# What Does One Enzyme Surface Ask of a Nanobody?

What would you put against a histidine that sits in a loop, aromatic and polar at once, with greasy residues on either side? That histidine is the most distinctive feature of our site on the catalytic subunit of molybdopterin synthase from Oceanococcus atlanticus, an enzyme that helps build the molybdenum cofactor.

Target sequence: MEADMHLTHNAIALEPLLASTSNACGASLLFTGTVREHNEGRPVNGMRYTAHEPLAEKALAEICREAEQQFAVATCHIVHRLGELRLGDISVAIVVHSAHRAAAYEASRFAIEALKARVPIFKQEFYTDGDARYLDGQTLDAAL

Starting nanobody sequence: EVQLVESGGGLVQAGGSLRLSCVASGIGADLVAVAWYRQPPGNERDWVATIFRTLTFYADSVKGRFTVSRDNAKNTLYLQMNSLEPEDTATYYCWDVRRQIWGQGTLVTVSS

Predicted complex (target, then binder):
């Protein structure tokens, strides 16, 4: 995988993330976030993710390094997709490779929570109304 | 619709200071994630500084010389530029990160 790339405008490929393990690792854990059909009681047709890309890249890299060091996992890697996404598209993937499973769960939970708290990635949801129109949201949420 | 308007640019001698302002207006306007970029003549836009929530961030080339701040009551983002160098000559733009909206820019010229 491209170890230094944390943001992409392309579909996230999951197989390279899982294949990046080593013979020293007995556990791999993958978390994905996807675009859901419903948010806050309103039907969702898609969403758009925007970011401050230089700061987001730096923050994601830092979170990955922190997760690896704090939980002694071999790899923690995060990829977040930007741009317009349709229902079912994967917006974020987090892979952890470690010797044992307990550390992988801890690192994955830390990574997703740190991403939500610290990374300037924002989403705009496209809603439908009863006539199949899509409405741009006026309020942008933090990622995830 | 949200609009950003920059002001405060002008001609200044090397070693001088300027303060730029960016006023956000329109329904829903806020300054949760806003940035300064600059475009030197004949070059691409370069990132300068960002406020994200309560945190501030700076490009290495301006650290220690530039300070970004905001006044939420006035919906205004500021860039205090000190110890200006000729390399700081550029059109300075305000950018709303969430909405991907740019201001029209304000020109800063630093003469030696």
């Amino acid at each position: 995988m491209e170890a230094d790339m944390h943001l992409t405008h392309n579909a996230i490929a999951l197989e390279p993330l899982l294949a990046s393990t080593s013979n020293a690792c007995g556990a791999s854990l993958l978390f994905t976030g996807t675009v859901r059909e419903h948010n806050e009681g309103r039907p969702v047709n898609g969403m758009r993710y925007t970011a401050h890309e230089p700061l987001a890249e730096k923050a994601l890299a830092e979170i990955c390094r922190e997760a690896e060091q704090q939980f002694a996992v071999a790899t923690c890697h995060i990829v977040h997709r930007l741009g317009e996404l349709r229902l079912g598209d994967i917006s974020v993937a987090i892979v952890v490779h470690s010797a044992h499973r307990a550390a992988a769960y801890e690192a994955s939970r830390f990574a997703i929570e740190a991403l939500k708290a610290r990374v300037p990635i924002f989403k705009q949801e496209f809603y439908t109304d009863g006539d199949a129109r899509y409405l741009d949201g006026q309020t942008l949420d933090a990622a995830l | 619709e949200v609009q950003l308007v920059e002001s405060g640019g002008g001609l200044v001698q090397a070693g001088g200071s300027l303060r730029l302002s960016c006023v956000a207006s329109g329904i829903g306007a806020d300054l949760v994630a806003v940035a300064w970029y600059r475009q030197p003549p004949g070059n691409e836009r370069d990132w300068v500084a960002t406020i994200f929530r309560t945190l501030t961030f700076y490009a290495d080339s301006v650290k220690g010389r530039f300070t970004v701040s905001r006044d939420n009551a006035k919906n205004t983002l500021y860039l205090q530029m000190n110890s200006l160098e000729p390399e700081d000559t550029a059109t300075y733009y305000c950018w709303d990160v969430r909405r991907q909206i740019w201001g029209q820019g304000t020109l800063v010229t630093v003469s030696s």

Both chains are numbered sequentially, so binder numbers may differ from the usual antibody schemes. The histidine is the target's H52. Near it lie A51, L55, P120 and F122, then the polar T50 and Q124, and a short stretch with two basic residues, K116 and R118.

The starting binder brings W47, T50 and W95 to the target's H52, while V97 packs against A51, H52 and F122. F52 covers V119, P120 and F122, and R53 hydrogen-bonds to the backbone of A117. Nobody has measured binding here: the structures and the verdicts on them are all computed predictions.

## 1. R53Q + V97H

True or false: the design with R53Q in CDR2 and V97H in CDR3 is predicted to bind less tightly than the starting binder? True, and by a large margin, so the start remains the best design so far. R53 gives up a charged side chain that bonds to the backbone of A117, and V97 gives up a greasy one set against A51, H52 and F122. The polar histidine probably suits that greasy contact poorly, though the two substitutions can't be separated. The model offers no reliable placement for either new side chain.

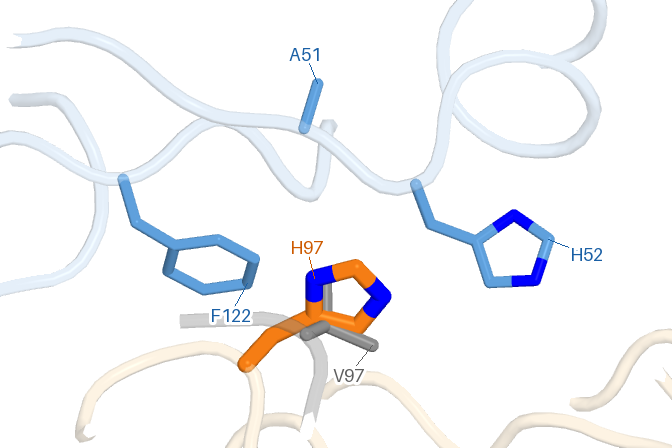
V97H on the binder, with the old side chain in gray, the new one in orange, and the target's A51, H52 and F122 in blue. Dashes in these pictures mark polar contacts in a single prediction; only those that persist from model to model count as bonds in the text.

## 2. A35N + V97W

Does pairing A35N in CDR1 with V97W in CDR3 leave predicted binding unchanged? No, it goes down, and the starting binder stays in front. A35 only grazes the target's H52, while V97 fills the space beside A51, H52 and F122. Tryptophan is greasy too, but far larger than valine, so crowding is a fair guess. Without a dependable pose for the variant, it remains a guess, and A35N may share the blame.

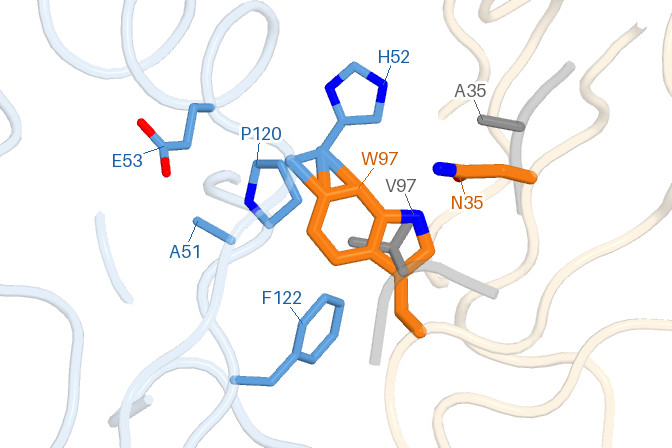
V97W and A35N on the binder, shown with the target's A51, H52, E53, P120 and F122.

## 3. F52Y + F57I + Q100R

Might a design carrying F52Y and F57I in CDR2, plus Q100R in CDR3, be expected to bind more poorly? Yes, poorer binding is predicted, and nothing is carried forward. Before the change, F52 lies on V119, P120 and F122, F57 on the target's L55, and Q100 on the target's T50. Two aromatic rings are altered and a positive charge arrives, perhaps unhelpfully close to a target surface that already carries positive charge. Which substitution matters most can't be told from this design.

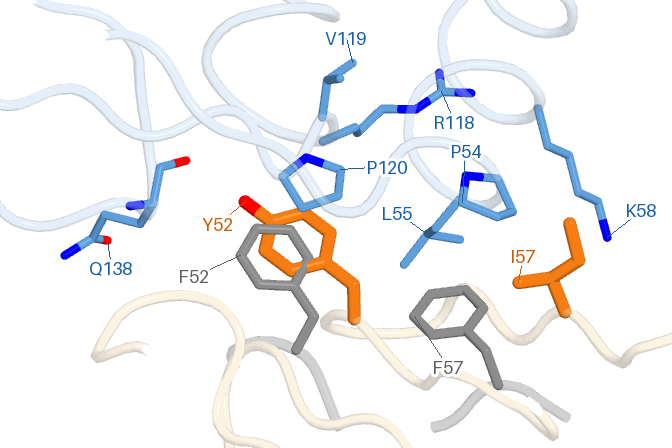
F52Y and F57I on the binder, shown with the target's P54, L55, K58, R118, V119, P120 and Q138.

## 4. V97I

Quick question: does V97I, alone in CDR3, make the binder bind better? No, the prediction is worse binding, and the starting binder is still the best design so far. This may surprise you. Isoleucine is as greasy as valine and only slightly larger, and valine already sits on A51, H52 and F122. The known contacts don't explain the loss, and the model gives no trustworthy view of I97 in place.

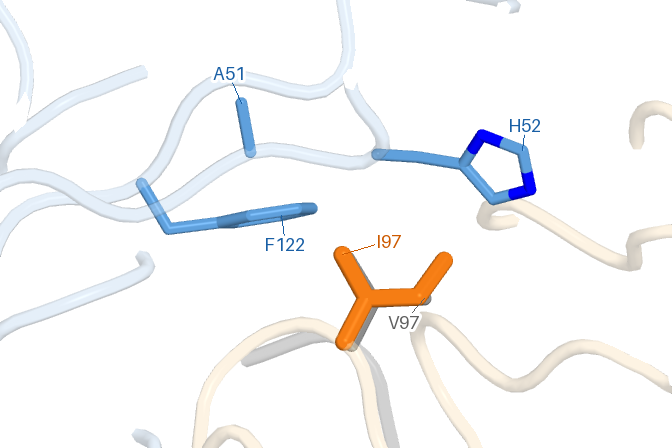
V97I on the binder, shown with the target's A51, H52 and F122.

## 5. T50A

How would you rate T50A in CDR2: helpful, harmful or neutral? Helpful, by prediction, and A50 is carried forward. Yet the binder's T50 hydrogen-bonds to the target's H52 and packs on H52 and L55, whereas A50 makes only slight contact with them. Look at the neighbors. W47 loses its own hydrogen bond to H52 but gains packing on P54, and F52 now reaches H52 and L55. F52 gives up V119, and R53 gives up its bond to A117. Perhaps the smaller side chain makes room for the larger ones around it.

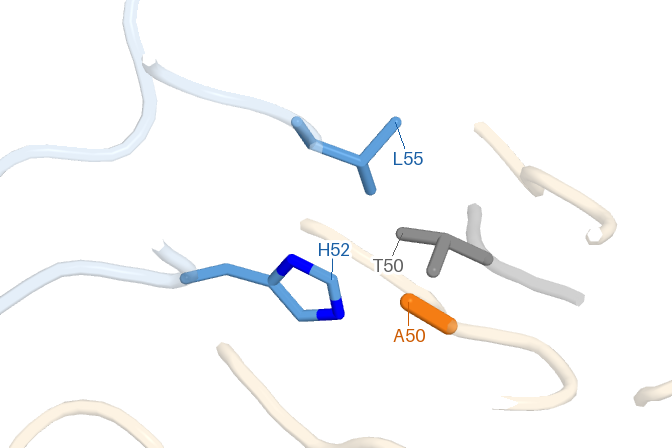
T50A on the binder, shown with the target's H52 and L55.

## 6. A50E + R53L + R99K

True or false: adding A50E and R53L in CDR2 and R99K in CDR3 weakens predicted binding? True, severely, and the T50A design stays the best design so far. A50 sits lightly by the target's H52 and L55, R53 lightly by A142 and L144, and R99 lightly by R48. Glutamate brings both bulk and charge to a spot where a small side chain has just done well, which may be the trouble. The three substitutions arrive together, though, and no credible pose shows where they go.

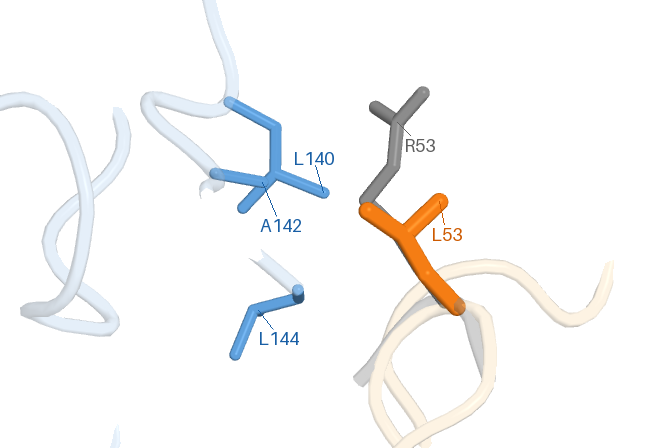
R53L on the binder, with the variant laid onto the earlier design's pose and the target's L140, A142 and L144 shown.

## 7. F52W + R99L

Does replacing two side chains, F52W in CDR2 and R99L in CDR3, leave predicted binding unchanged? No, it falls a long way, and both substitutions are dropped. In the best design so far, F52 touches H52, L55, P120, F122 and L144 of the target, while R99 merely brushes R48. Tryptophan is larger than phenylalanine and may not fit among so many neighbors. The lost charge at R99 could also contribute.

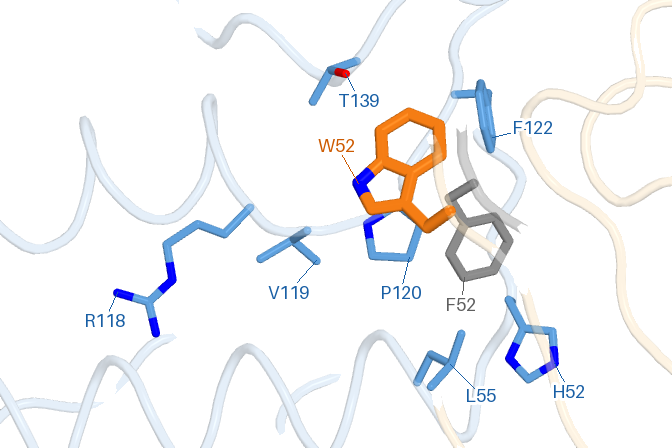
F52W on the binder, shown with the target's H52, L55, R118, V119, P120, F122 and T139.

## 8. F52Y

Might F52Y by itself be expected to bind more poorly? Yes, much more poorly, according to the prediction, so F52 stays. Here the change is isolated: tyrosine is phenylalanine plus one hydroxyl group. The ring it replaces rests on H52, L55, P120, F122 and L144, mostly greasy company. A likely reason is that the added polar group is unwelcome there, although the variant's own contacts can't be read with confidence.

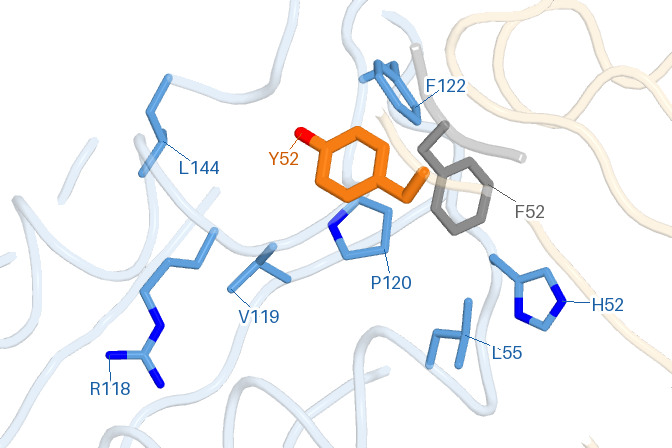
F52Y on the binder, shown with the target's H52, L55, R118, V119, P120, F122 and L144.

## 9. F52W + Q100H

Quick question: does F52W improve the binder when Q100H in CDR3 comes with it? No, it is predicted to bind far worse, and the best design so far is unchanged. F52 has the same broad greasy contacts as before, and Q100 packs on the target's T50. Size is again the plain suspect at position 52, but neither design with tryptophan there tests it alone.

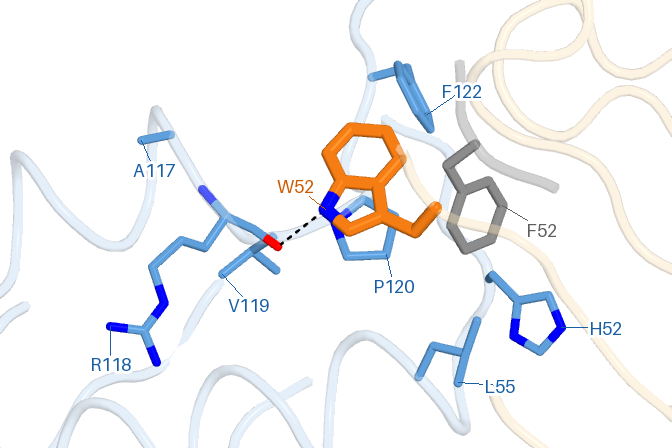
F52W on the binder, shown with the target's H52, L55, A117, R118, V119, P120 and F122.

## 10. F52H + F57R + R98N

How do you rate F52H and F57R in CDR2 together with R98N in CDR3? Harmful, by prediction, and none is kept. This time we can see a pose, and it is a different one. The binder's new H52 packs on T139 rather than the greasy group F52 covered. R57 packs on L140, where F57 had packed on the target's L55, and N98 holds nothing steadily, where R98 had packed on F122 and made a backbone hydrogen bond to T50. Swapping a greasy ring for a more polar one may loosen the original grip, but three changes share the result.

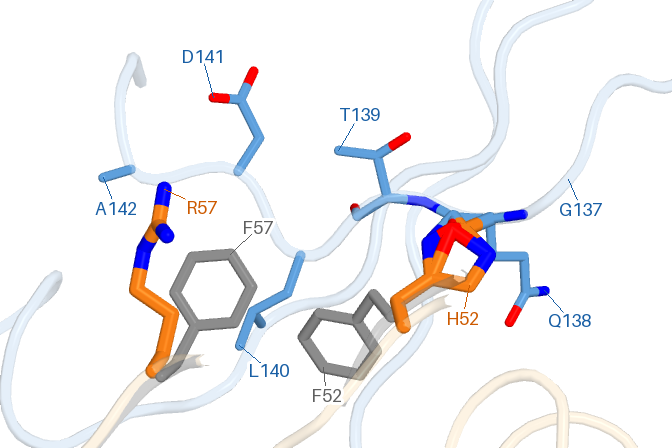
F52H and F57R on the binder, with the old binder laid onto the new pose and the target's G137, Q138, T139, L140, D141 and A142 shown.

## 11. R53K + Q100M

True or false: R53K in CDR2 with Q100M in CDR3 makes for looser predicted binding? False; it is predicted to bind more tightly, and both substitutions are carried forward. The contacts hardly say why. K53 keeps the positive charge and only skims L140 and D141, M100 packs on the target's T50 just as Q100 did, and R98 even loses its backbone hydrogen bond to T50. Methionine is greasier than glutamine, which may help, but the pair can't be split.

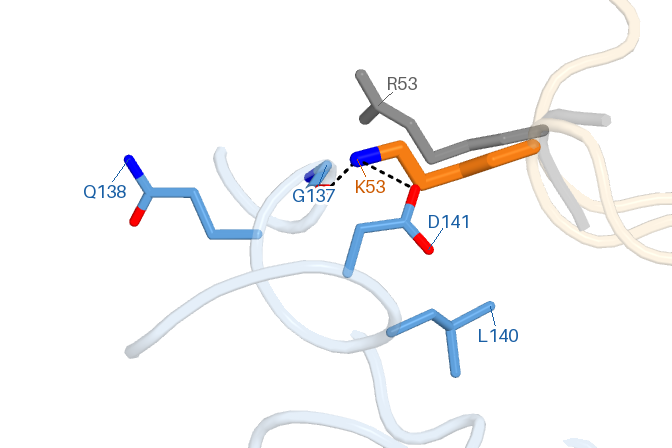
R53K on the binder, with the old binder laid onto the new pose and the target's G137, Q138, L140 and D141 shown.

## 12. K53R + R98E + M100Q

Does this trio, K53R in CDR2 with R98E and M100Q in CDR3, leave predicted binding unchanged? No, it drops sharply, and K53 and M100 remain in the best design so far. Two of the substitutions simply undo the previous step. The third is new: R98 packs on F122 and forms a salt bridge with D136, and glutamate would set a negative charge near a negative one. Repulsion is a reasonable inference, though all three changes may contribute.

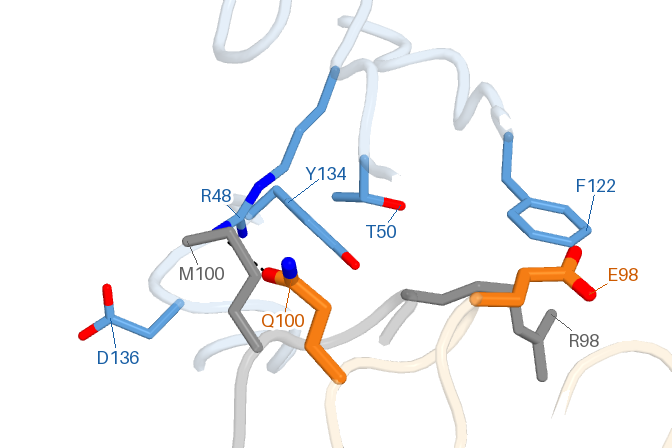
R98E and M100Q on the binder, shown with the target's R48, T50, F122, Y134 and D136.

## 13. V97I + R99K

Might V97I, now joined by R99K in CDR3, be expected to bind more poorly? Yes, far more poorly, by prediction, and neither is adopted. Yet I97 keeps every contact V97 had: A51, H52, F122 and a backbone hydrogen bond to T50. K99 trades a light touch on Y134 for one on Q138. The pose shifts, F52 leaves the target's H52, and the binder's K63 comes near the target's K58. Those two positive charges may repel, which would fit the loss.

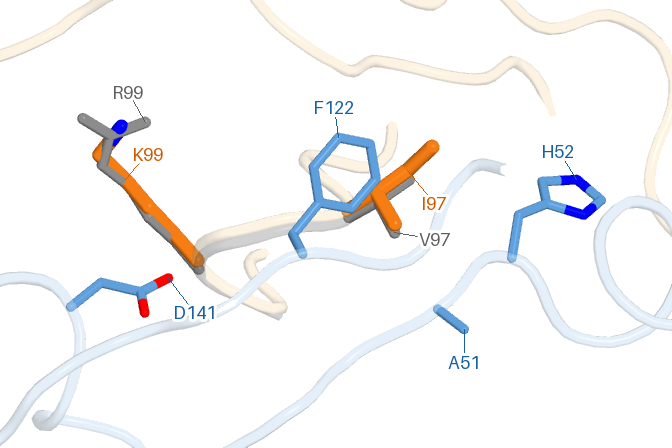
V97I and R99K on the binder, with the old binder laid onto the new pose and the target's A51, H52, F122 and D141 shown.

## 14. L55M + F57H + R99K

Quick question: do L55M and F57H in CDR2, with R99K in CDR3, make the binder better? No, predicted binding stays about the same, so the best design so far is kept as it is. The binder's position 55 has no steady contact before or after. H57 still packs on the target's L55, as F57 did, and K99 loses only a faint touch on Y134. Little changes at the interface, which suits a neutral result.

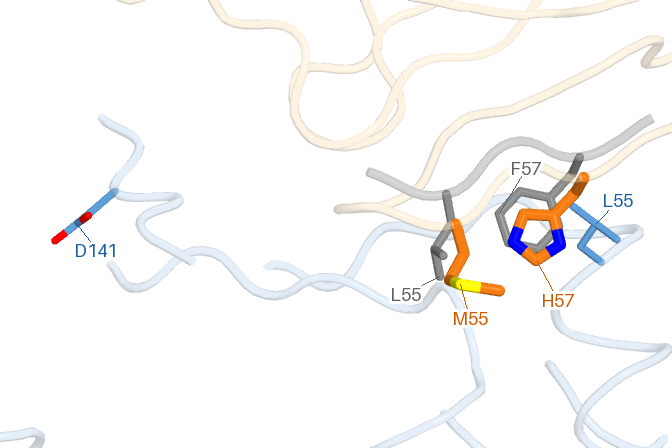
F57H and L55M on the binder, shown with the target's L55 and D141.

## 15. R98I

How would you rate R98I alone in CDR3? Neutral, by prediction, and the best design so far keeps R98. The salt bridge to D136 goes, and W95 lets go of the target's H52. In return, I98 keeps F122, adds packing on Q124 and makes a backbone hydrogen bond to it. Greasy contact seems to pay for the lost charge pair, roughly one for the other.

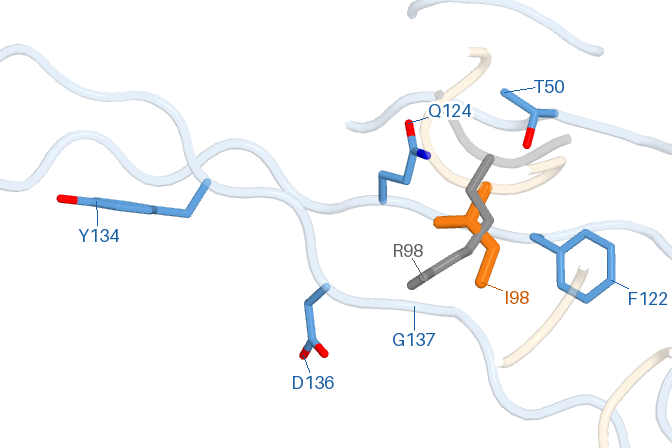
R98I on the binder, shown with the target's T50, F122, Q124, Y134, D136 and G137.

## 16. V97I

True or false: V97I, tried alone in the improved binder, is predicted to bind less tightly? True, and by a wide margin, so V97 is retained. The valine packs on A51, H52 and F122 and makes its backbone hydrogen bond to T50. Nothing in those contacts explains why one slightly larger greasy side chain should cost so much, and the variant's pose is too uncertain to help.

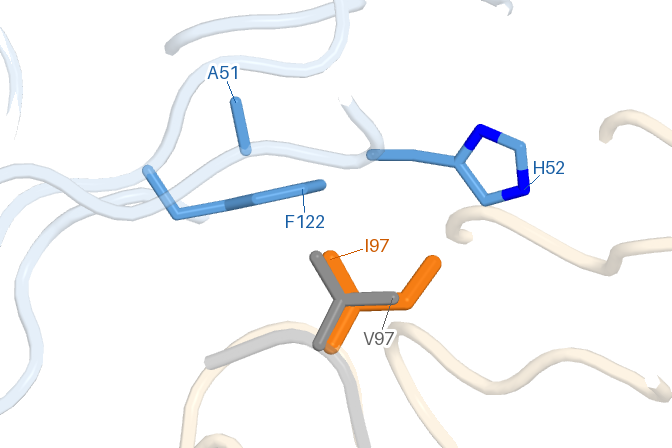
V97I on the binder, with the variant laid onto the earlier design's pose and the target's A51, H52 and F122 shown.

## 17. F57R + V97I + R98I

Does combining F57R in CDR2 with V97I and R98I in CDR3 leave predicted binding unchanged? No, it goes up, and all three are carried forward. I97 repeats valine's contacts, R57 still packs on the target's L55, and I98 packs on F122 and L140 with a backbone hydrogen bond to T50. The pose shifts: F52 loses H52 and L55, while K53 gains F122 and hydrogen bonds to the backbone of K116 and V119. Those new bonds may account for the gain. Isoleucine at 97 evidently depends on its surroundings, but which partner matters isn't isolated.

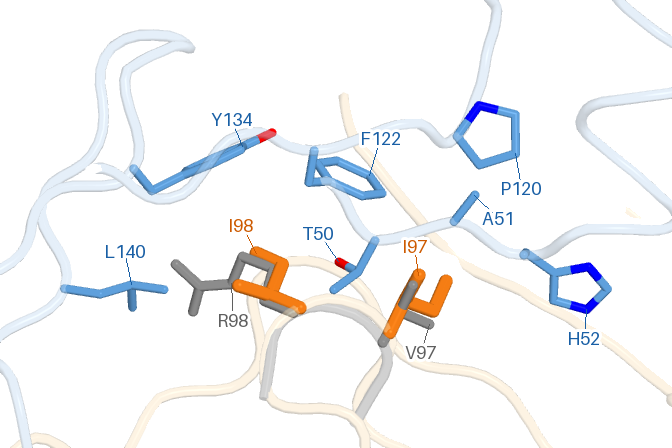
R98I and V97I on the binder, shown with the target's T50, A51, H52, P120, F122, Y134 and L140.

## 18. A35V + T54G

Might A35V in CDR1 plus T54G in CDR2 be expected to bind more poorly? No; it is predicted to bind better, and both substitutions join the best design so far. V35 packs on the target's H52, which A35 only grazed, so a larger greasy side chain may help there. Position 54 has no steady contact either way. K53 adds V119, while F52 gives up F122. The two are never tested separately, so the credit stays shared.

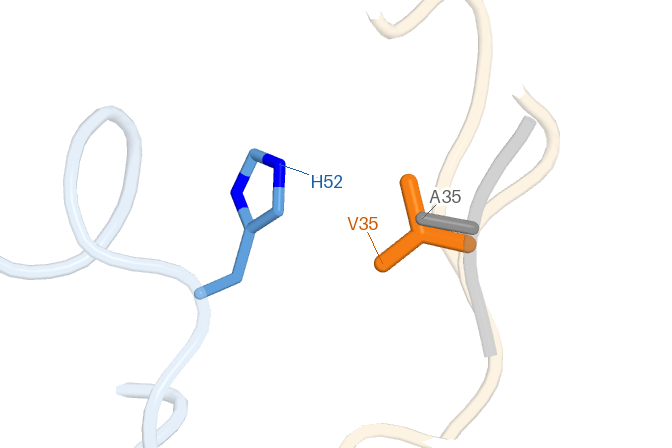
A35V on the binder, shown with the target's H52.

## The design that stands at the end

This last design is the overall best, predicted to bind far better than the start. It carries A35V, T50A, R53K, T54G, F57R, V97I, R98I and Q100M.

Final nanobody sequence: EVQLVESGGGLVQAGGSLRLSCVASGIGADLVAVVWYRQPPGNERDWVAAIFKGLTRYADSVKGRFTVSRDNAKNTLYLQMNSLEPEDTATYYCWDIIRMIWGQGTLVTVSS

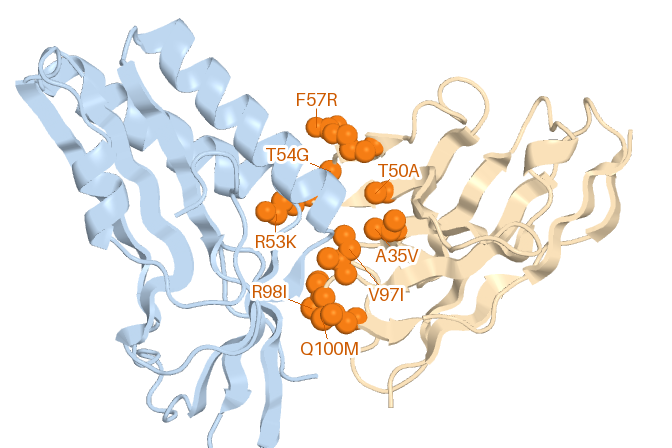
The whole final complex, with the target in pale blue, the binder in pale orange, and the side chains that differ from the start as orange spheres.

## What does this target want from a binder?

Around the target's H52, the predictions favor greasy and aromatic company: V35, Y37, W47, W95 and I97 all pack there, and Y37 adds a hydrogen bond. Binder position 50 seems to want a small side chain. Alanine is predicted to beat threonine on its own, and the one design with glutamate there does badly.

Keep phenylalanine at 52. Tyrosine fares badly even alone, and tryptophan and histidine appear only in losing combinations. By the end F52 touches only P120, so its contacts don't tell the whole story.

At 53, favor a positive charge, with lysine in the best designs, where it finally bonds to the backbone of K116 and V119. Glutamine and leucine appear only in designs that lose.

At 97 and 98, think of the pair. Histidine and tryptophan at 97 come with losses, and isoleucine there wins only alongside R98I and F57R. At 98, isoleucine is neutral alone and part of a winning set, packing on F122, Q124 and Y134 in the final design; avoid glutamate near D136.

Position 57 tolerates some variety, since phenylalanine, histidine and arginine can all pack on the target's L55. At 100, methionine against the target's T50 belongs to the best designs, though its own share is unproven. And what is the broadest lesson? A substitution is judged in its setting: the same isoleucine at 97 is predicted to hurt in one binder and to belong in another.